The target was 8-oxo-dGTP diphosphatase from Pseudomonadota.

Target sequence: MPIIEPDAAQVVAVGIVADSQGRLLIGERPQGKAYAGQWEFPGGKVEPGETVFEALVREFREELNLQVGAAQALFSCTHAYPDREVELHFWQVTDYRGEAQGVEGQNLRWVHSDDLASVNFLEGNRALLKRVCALVWPEPVSSTSARQNAAGPDH

Starting minibinder: MVVDARLSRREHTYEERLDDGTLIRLNFGDDFGRSPSALARRIVRRILRSPDEVPDEIYREALAYLQ

Predicted complex (target, then binder):
Amino acid sequence: MPIIEPDAAQVVAVGIVADSQGRLLIGERPQGKAYAGQWEFPGGKVEPGETVFEALVREFREELNLQVGAAQALFSCTHAYPDREVELHFWQVTDYRGEAQGVEGQNLRWVHSDDLASVNFLEGNRALLKRVCALVWPEPVSSTSARQNAAGPDH
Amino acid sequence: MVVDARLSRREHTYEERLDDGTLIRLNFGDDFGRSPSALARRIVRRILRSPDEVPDEIYREALAYLQ
Repeated sequence: MPIIEPDAAQVVAVGIVADSQGRLLIGERPQGKAYAGQWEFPGGKVEPGETVFEALVREFREELNLQVGAAQALFSCTHAYPDREVELHFWQVTDYRGEAQGVEGQNLRWVHSDDLASVNFLEGNRALLKRVCALVWPEPVSSTSARQNAAGPDH
Repeated sequence: MVVDARLSRREHTYEERLDDGTLIRLNFGDDFGRSPSALARRIVRRILRSPDEVPDEIYREALAYLQ
């Protein structure tokens, strides 16, 4: 009987980018990948010889064309799936340069925290949204009528 | 739902166990030379803002953490 080597925990760096308008940056999984059309926070696997921060910097340049200047750890989460164990490390990118672009052809969105529940998130990310928001905005974001209620000017 | 939680000042960690068995660990020790008190204060303020979501023991530990 072949011995399936137990997988070492797959370590993933996840980058949280918040703007001054209470929005988070998310990306749509492209067609041709598992879970195509679902949304996730940007990130990727940590490679041998990298720290989580180094992986975050590399992934942000490669996937988003963003230059990360600083990031802060928020939390880690471990999931034991039937065939794999995944260790997710969530970091907030607190300083970056550039404008986010889907370098790999993926769609990007800036989504207000009030609208996150309506997004078709990858299942593992959805369960963590409340914790992400609580750590990114430690003071509650007030509901405000100043938020634009409609698309730009009427036609 | 959180079914268990632990705040450790010595280890600079906060851990939650969800009802599906997921373990969430927040490590706010100094990984990059940043002050652990800044991240710890964010975690502690979250705990204190939602007292109904944590056991009383965790709430008291959070108060002690702020001094």

All structures and outcomes here are a model's predictions, and none was verified by measurement.

## Mutant 1

E16A+L18V+F32L trimmed two residues in the binder's second strand and one in a loop. Their original contacts were unknown, because the starting design could not be placed reliably on the target. Predicted affinity class: compromised. The mutant had no dependable placement either, leaving the loss unexplained.

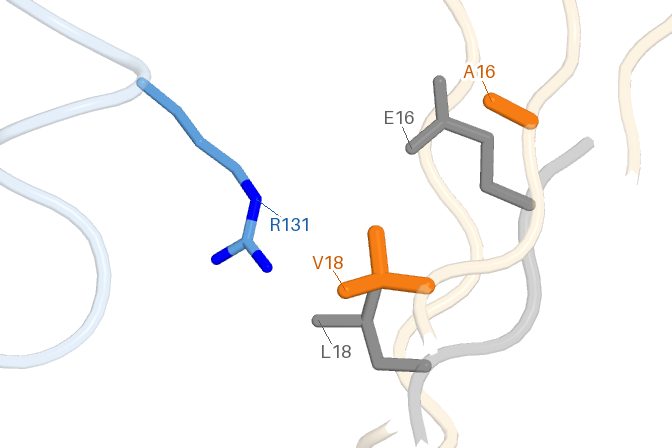
L18V and E16A near target Arg131, with old side chains gray, new ones orange and target residues blue. Throughout, dashed lines are the polar contacts of just the one model drawn; the text follows the consensus of the predictions, so the two can differ.

## Mutant 2

E16W+R34W+E53K replaced two charged binder residues with tryptophan and reversed the charge of a third, none with known contacts. Bottom line: poorer predicted binding. The docking remained too uncertain to suggest a cause.

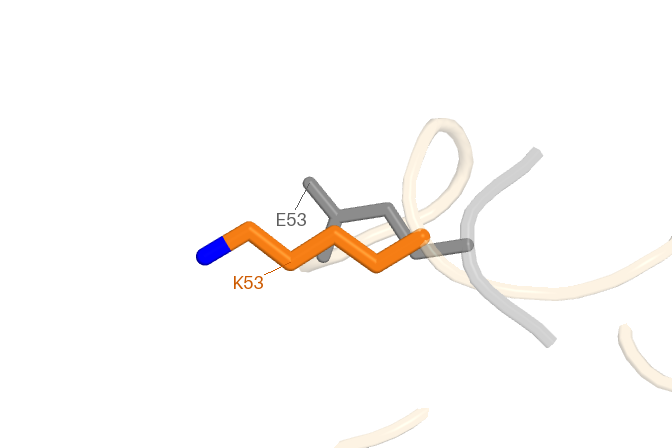
E53K, with the old binder laid onto the new pose and no target residue close enough to draw.

## Mutant 3

D4S+E16Q+D31E removed two negative charges from the binder's strands and lengthened an acidic loop residue, again without known contacts. It yielded a binder expected to grip less firmly than the parent sequence, and no clear pose emerged. All three mutants so far had lost binder Glu16, hinting that its charge mattered, though it never changed alone.

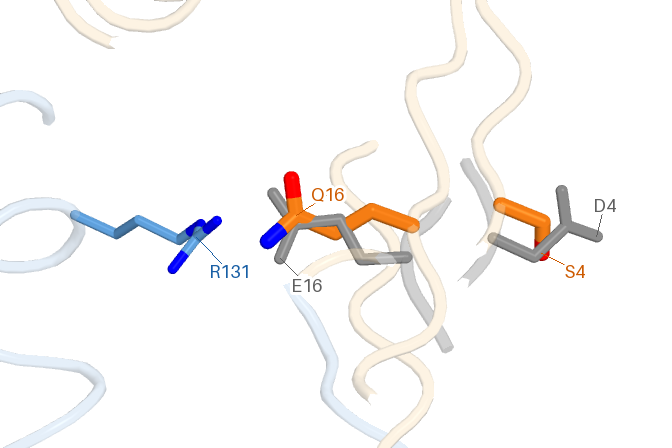
E16Q and D4S near target Arg131, with the old binder laid onto the new pose.

## Mutant 4

L23F+R25K altered two residues of the binder's third strand, neither with an established partner. In a word, the prediction was neutral. Adding a ring and swapping one positive side chain for another left the placement unresolved, and the starting design remained the parent sequence.

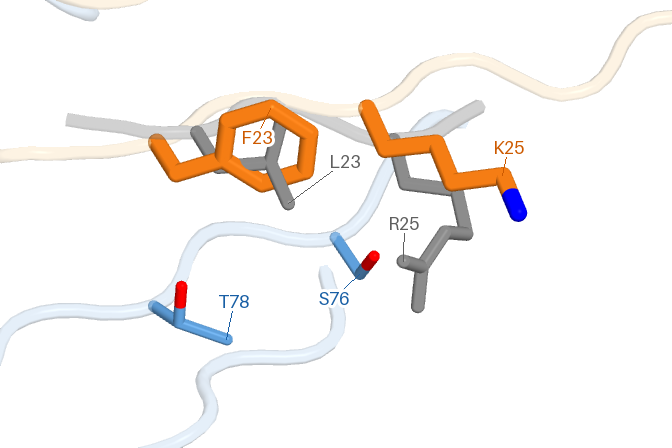
L23F and R25K beside target Ser76 and Thr78.

## Mutant 5

V2I+R25H+R46F enlarged a residue near the binder's N-terminus and replaced arginines in its third strand and first helix, all without known contacts. Against the parent sequence, it likely won on binding and was carried forward.

A credible pose appeared. Binder His25 formed a backbone-to-backbone hydrogen bond with target Ser76, pairing strand with strand. Binder Phe46 rested against Arg131 and Leu135 on a target helix, and binder Ile2 grazed Arg131. A ring plausibly suited that partly nonpolar, positively charged surface better than arginine, although no mutation was isolated.

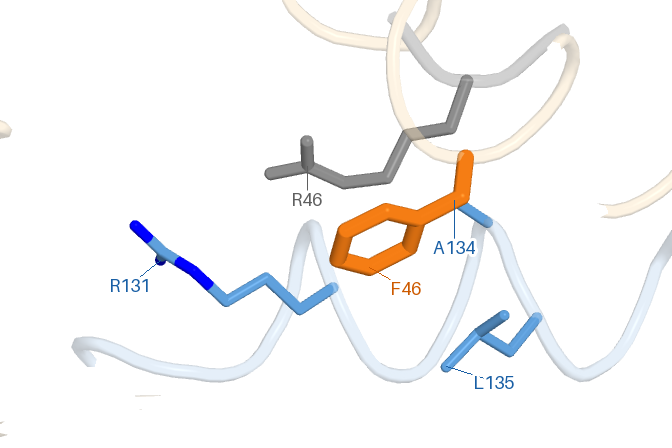
R46F near target Arg131, Ala134 and Leu135, with the old binder laid onto the new pose.

## Mutant 6

L23N+F46I+D56Q changed binder Leu23, backbone-bonded to target Thr78; Phe46, lying against target Arg131 and Leu135; and Asp56, salt-bridged to target Arg147. Predicted affinity class: compromised. In a shifted pose, Asn23 kept the backbone bond, Ile46 met target Ala134 and Leu135 but not Arg131, and the salt bridge vanished. Losing either the broad ring or the charge pair could have been responsible.

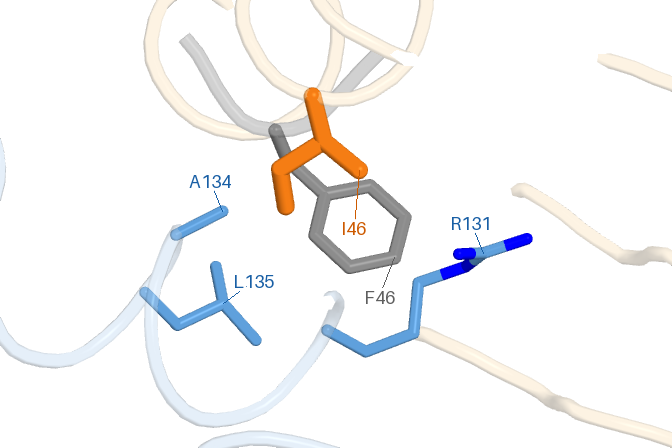
F46I beside target Arg131, Ala134 and Leu135.

## Mutant 7

I2Y+H25W+P51Y put large aromatics in place of binder Ile2, which skimmed target Arg131; His25, paired with target Ser76; and Pro51, which touched and backbone-bonded to target Arg147. Bottom line: poorer modelled binding.

Trp25 kept the pairing and spread over target Ser76, Cys77, Thr78 and Glu87. Tyr51 hydrogen-bonded to target Arg131, while Tyr2 found no lasting partner. The binder had moved, so the added bulk may have disturbed the fit elsewhere.

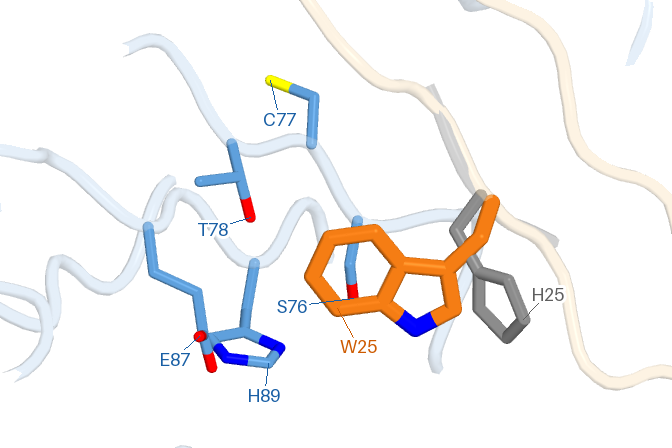
H25W with target Ser76, Cys77, Thr78, Glu87 and His89.

## Mutant 8

R42Q+E53H+Y59F altered binder Arg42, loosely touching target Gln72, Ala73, Leu74 and Leu135; Glu53, salt-bridged to target Lys130; and Tyr59, resting on target Arg147. The resulting binder was predicted to hold less firmly than the parent sequence.

Gln42 settled against target Leu135, but His53 and Phe59 made no persistent contacts. The pose shifted, bringing binder Pro51 against target Arg131 and binder Asp52 into a salt bridge with it. These gains apparently did not cover the losses.

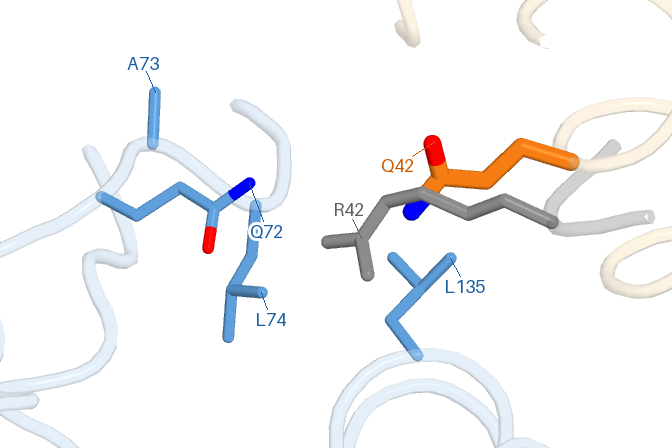
R42Q near target Gln72, Ala73, Leu74 and Leu135.

## Mutant 9

I24V+L26Y changed two hydrophobic residues on the binder's pairing strand. Ile24 had touched target Phe75, Cys77, Leu128 and Arg131, and Leu26 target Phe75 and Leu135. Summed up in a word, the prediction was better, and this became the parent sequence.

Val24 retained only target Phe75 and Cys77, while Tyr26 kept both of leucine's partners. As the binder repositioned, its Leu18 reached target Arg131 and its Arg42 hydrogen-bonded to target Gln72, though its Arg49 left target Ala134. The smaller and larger side chains together may have fitted better between the target's strand and helix.

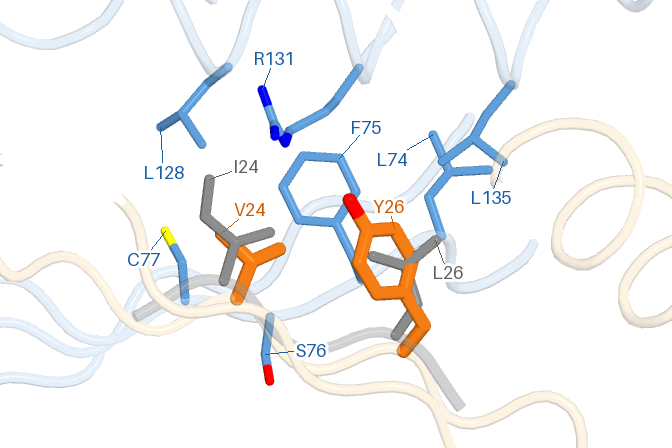
I24V and L26Y among target residues including Phe75, Cys77, Arg131 and Leu135.

## Mutant 10

Y26E+R42I replaced binder Tyr26, seated against target Phe75 and Leu135, and Arg42, which touched target Leu135 and hydrogen-bonded to its backbone and to Gln72. Against the parent sequence, it likely lost on binding by a wide margin. No reliable pose survived. Glutamate probably put a charge on a nonpolar patch, and isoleucine could not supply arginine's hydrogen bonds.

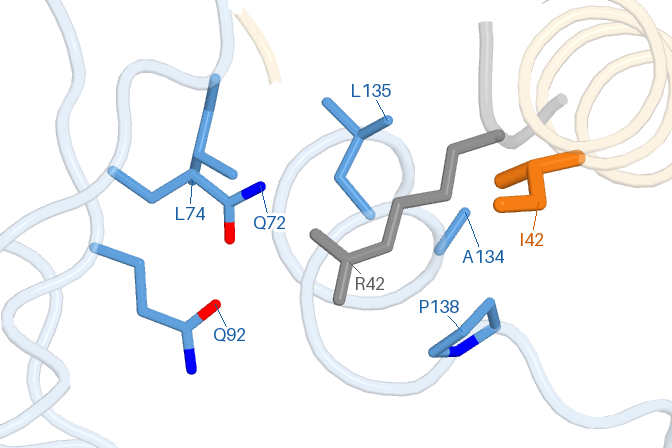
R42I near target residues including Gln72, Leu135 and Pro138.

## Mutant 11

I2K+D20E+V24D changed binder Ile2 and Asp20, lightly touching target Arg131 and His79 respectively, and Val24, nestled against target Phe75 and Cys77. Predicted affinity class: severely compromised. The binder could no longer be placed with confidence. The cost of stripping water from Asp24 at a hydrophobic site was the likeliest cause, though Lys2 might also have repelled target Arg131.

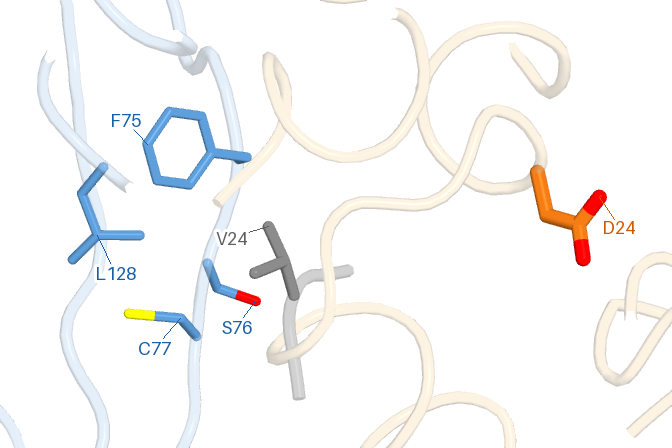
V24D near target Phe75, Ser76, Cys77 and Leu128, with the mutant laid onto the earlier pose.

## Mutant 12

L39I+E61Q made conservative helix changes at binder Leu39, which brushed target Gln72 and Ala73, and Glu61, which had no regular partner. Bottom line: improved predicted binding, and both mutations were kept.

Neither new residue contacted the target consistently, so the effect was presumably indirect. Binder Tyr26 gained a hydrogen bond and packing with target Arg131, and binder Asp20 a backbone hydrogen bond to target His79. Meanwhile, binder Arg42 lost both hydrogen bonds and binder Phe46 left Arg131.

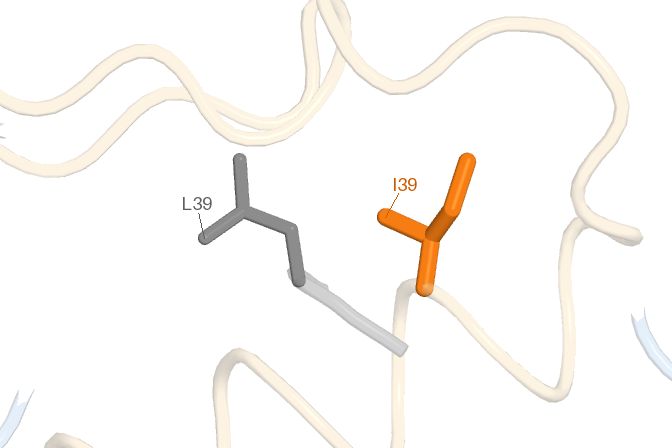
L39I, with the old binder laid onto the new pose and no target residue near enough to show.

## Mutant 13

F46Y+E53G added a hydroxyl to binder Phe46, which lay against target Ala134 and Leu135, and removed the side chain of Glu53, which grazed target Lys130. This yielded a binder with a weaker expected grip than the parent sequence.

Tyr46 kept the ring's contacts and also touched and hydrogen-bonded to target Arg131. However, binder Tyr26 lost that arginine, and binder Phe28 lost target Leu135. The tyrosines may have competed for one partner, while Gly53, now out of contact, may have loosened its loop.

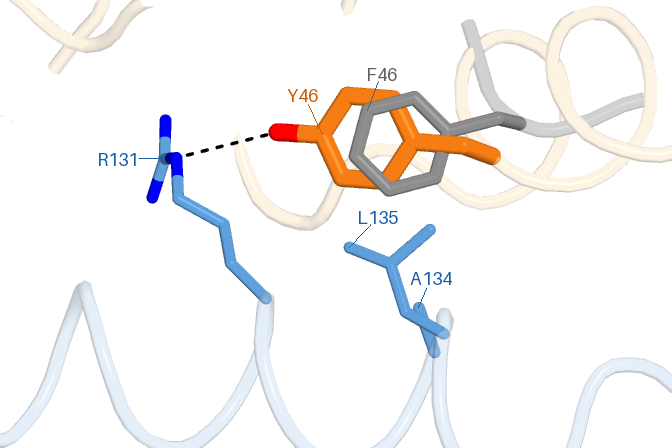
F46Y beside target Arg131, Ala134 and Leu135.

## Mutant 14

S35Y+R49D changed binder Ser35, a loop residue without lasting contacts, and Arg49, which just reached target Arg131 and Ala134. In short, the prediction was far worse, and the pose became unreliable. Such faint original contacts did not explain the drop, but an acid near the target's basic residues was evidently no guarantee of improvement.

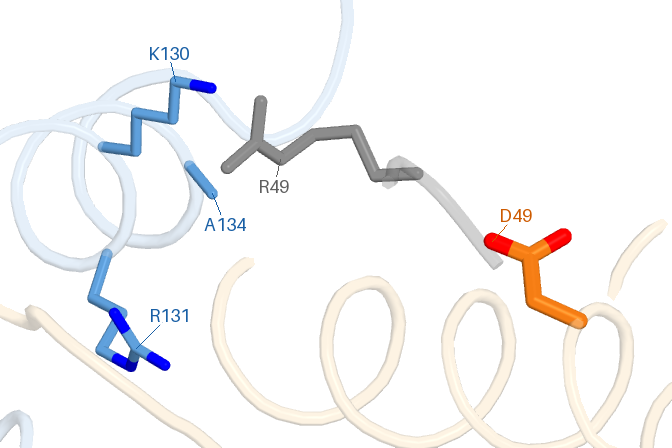
R49D near target Lys130, Arg131 and Ala134, with the mutant laid onto the earlier pose.

## Mutant 15

D20N+F28L+I58V altered binder Asp20, touching and backbone-bonded to target His79; Phe28, resting on target Leu135; and Ile58, which had no steady partner. Against the parent sequence, it likely won on binding and replaced it.

Asn20 only skimmed target His79 and Ala127, and neither Leu28 nor Val58 held a contact. In the shifted pose, binder Arg42 regained its bond to the target's Leu135 backbone and leaned against Leu135 and Pro138. That may have outweighed binder Tyr26's lost packing with target Arg131 and binder Phe46's with Leu135.

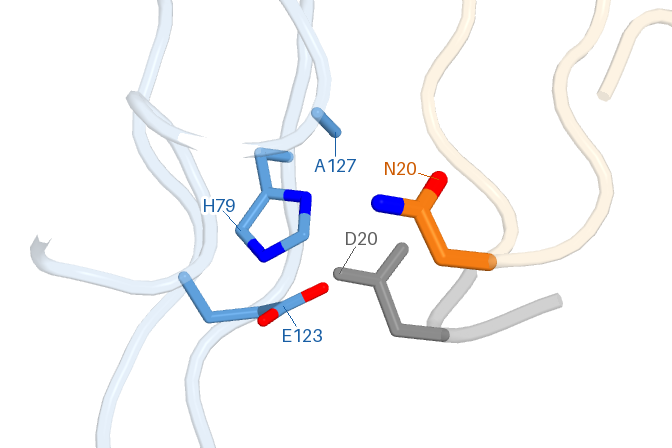
D20N near target His79, Glu123 and Ala127.

## Mutant 16

T22Q+Y59W enlarged binder Thr22, which touched target Cys77 and hydrogen-bonded to His79, and Tyr59, by then without a partner. Predicted affinity class: unaltered, so the parent sequence stayed. Gln22 touched both target residues but hydrogen-bonded to the target's Gly124 backbone instead, apparently an even trade. Trp59 made no stable contact.

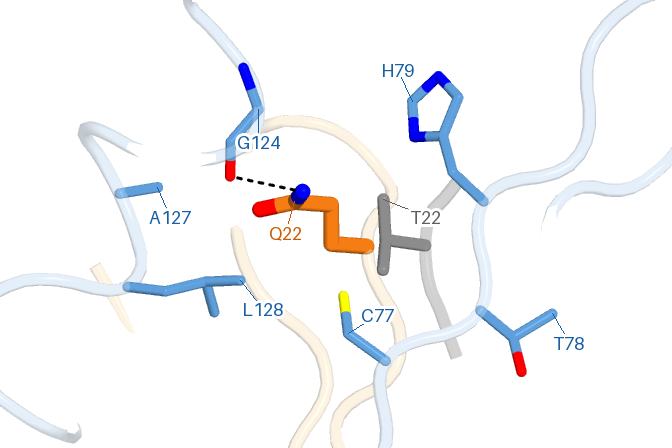
T22Q among target residues including Cys77, His79 and Gly124.

## Mutant 17

L23H+Y26R replaced binder Leu23, backbone-paired with target Thr78, and Tyr26, which lay against target Phe75 and Leu135 and hydrogen-bonded to Arg131. Bottom line: much poorer computed binding, with no trustworthy pose. Arg26 would have brought positive charge onto a hydrophobic patch beside target Arg131. Together with mutant 10, this suggested that neither charge suited the position, although neither was tested alone.

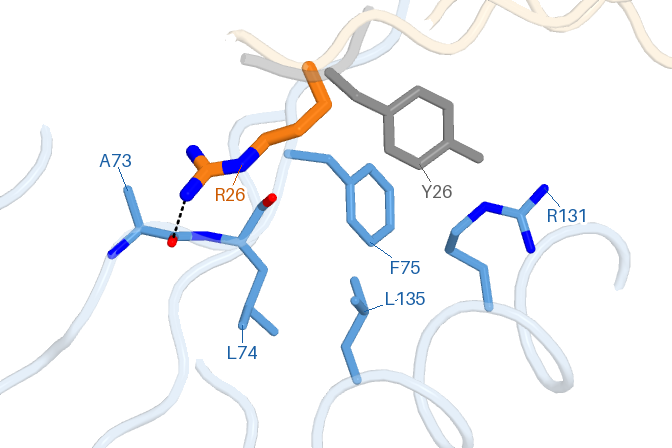
Y26R near target Ala73, Leu74, Phe75, Arg131 and Leu135.

## Mutant 18

L18Q+R42Y changed binder Leu18, resting against target Arg131, and Arg42, which touched target Leu135 and Pro138 and bonded to the Leu135 backbone. The resulting binder was predicted to grip far less firmly than the parent sequence.

Gln18 only brushed target Ala127, Leu128 and Arg131. Tyr42 met target Ala134 and Leu135 without the hydrogen bond. The pose moved, separating binder Ile43 from Leu135 and binder Phe46 from Ala134. Both edges of the hydrophobic contact had probably weakened.

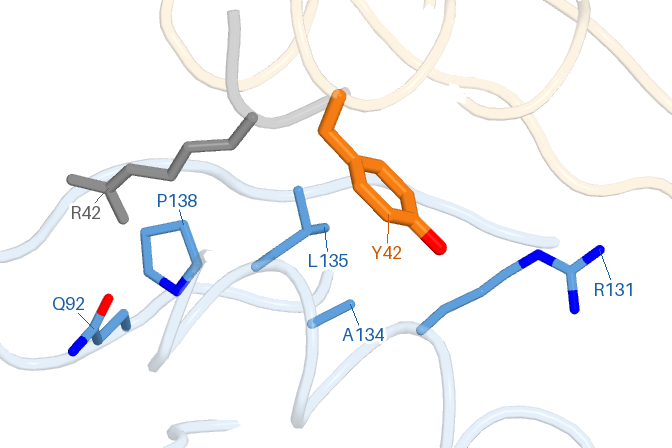
R42Y near target Gln92, Arg131, Ala134, Leu135 and Pro138.

## What the predictions favored

Mutant 15 was the best design, with a confidently modelled interface and far better predicted binding than the start. It carried V2I+D20N+I24V+R25H+L26Y+F28L+L39I+R46F+I58V+E61Q.

Final sequence: MIVDARLSRREHTYEERLDNGTLVHYNLGDDFGRSPSAIARRIVRFILRSPDEVPDEVYRQALAYLQ

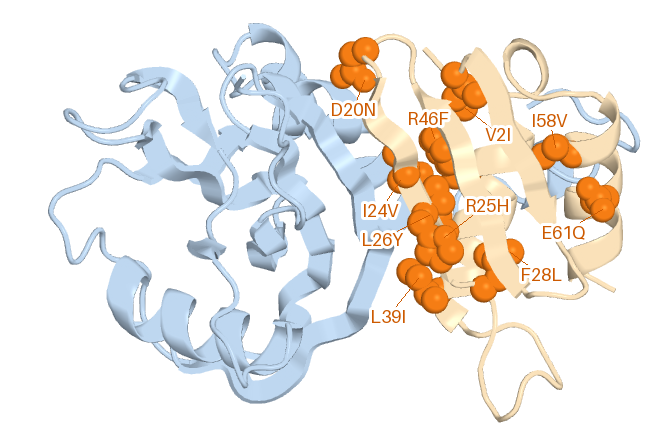
The final complex, with the target pale blue, the binder pale orange and side chains that differ from the start as orange spheres.

The predictions favored a binder strand paired with the target's, through backbone bonds from binder positions 23 and 25 to target Thr78 and Ser76. Along that strand, they favored a neutral polar residue at 22 near target His79, a small hydrophobe at 24 against target Phe75 and Cys77, and tyrosine at 26 touching target Phe75 and Leu135 while bonding to Arg131.

Target Arg131 also took a salt bridge from binder Glu16 and nonpolar contact from binder Leu18. The binder's first helix covered the rest of the target helix, with Phe46 against target Lys130, Arg131 and Ala134, Ile43 against Leu135, and the long Arg42 side chain reaching the Leu135 backbone and Pro138.

Since mutations always came in groups, these preferences remained inferences. The predictions argued most strongly against charge at binder positions 24 and 26, and also against replacing binder Glu16, Leu18, Arg42 or Phe46, making position 49 acidic alongside a bulky residue at 35, or adding aromatic bulk merely to gain contacts.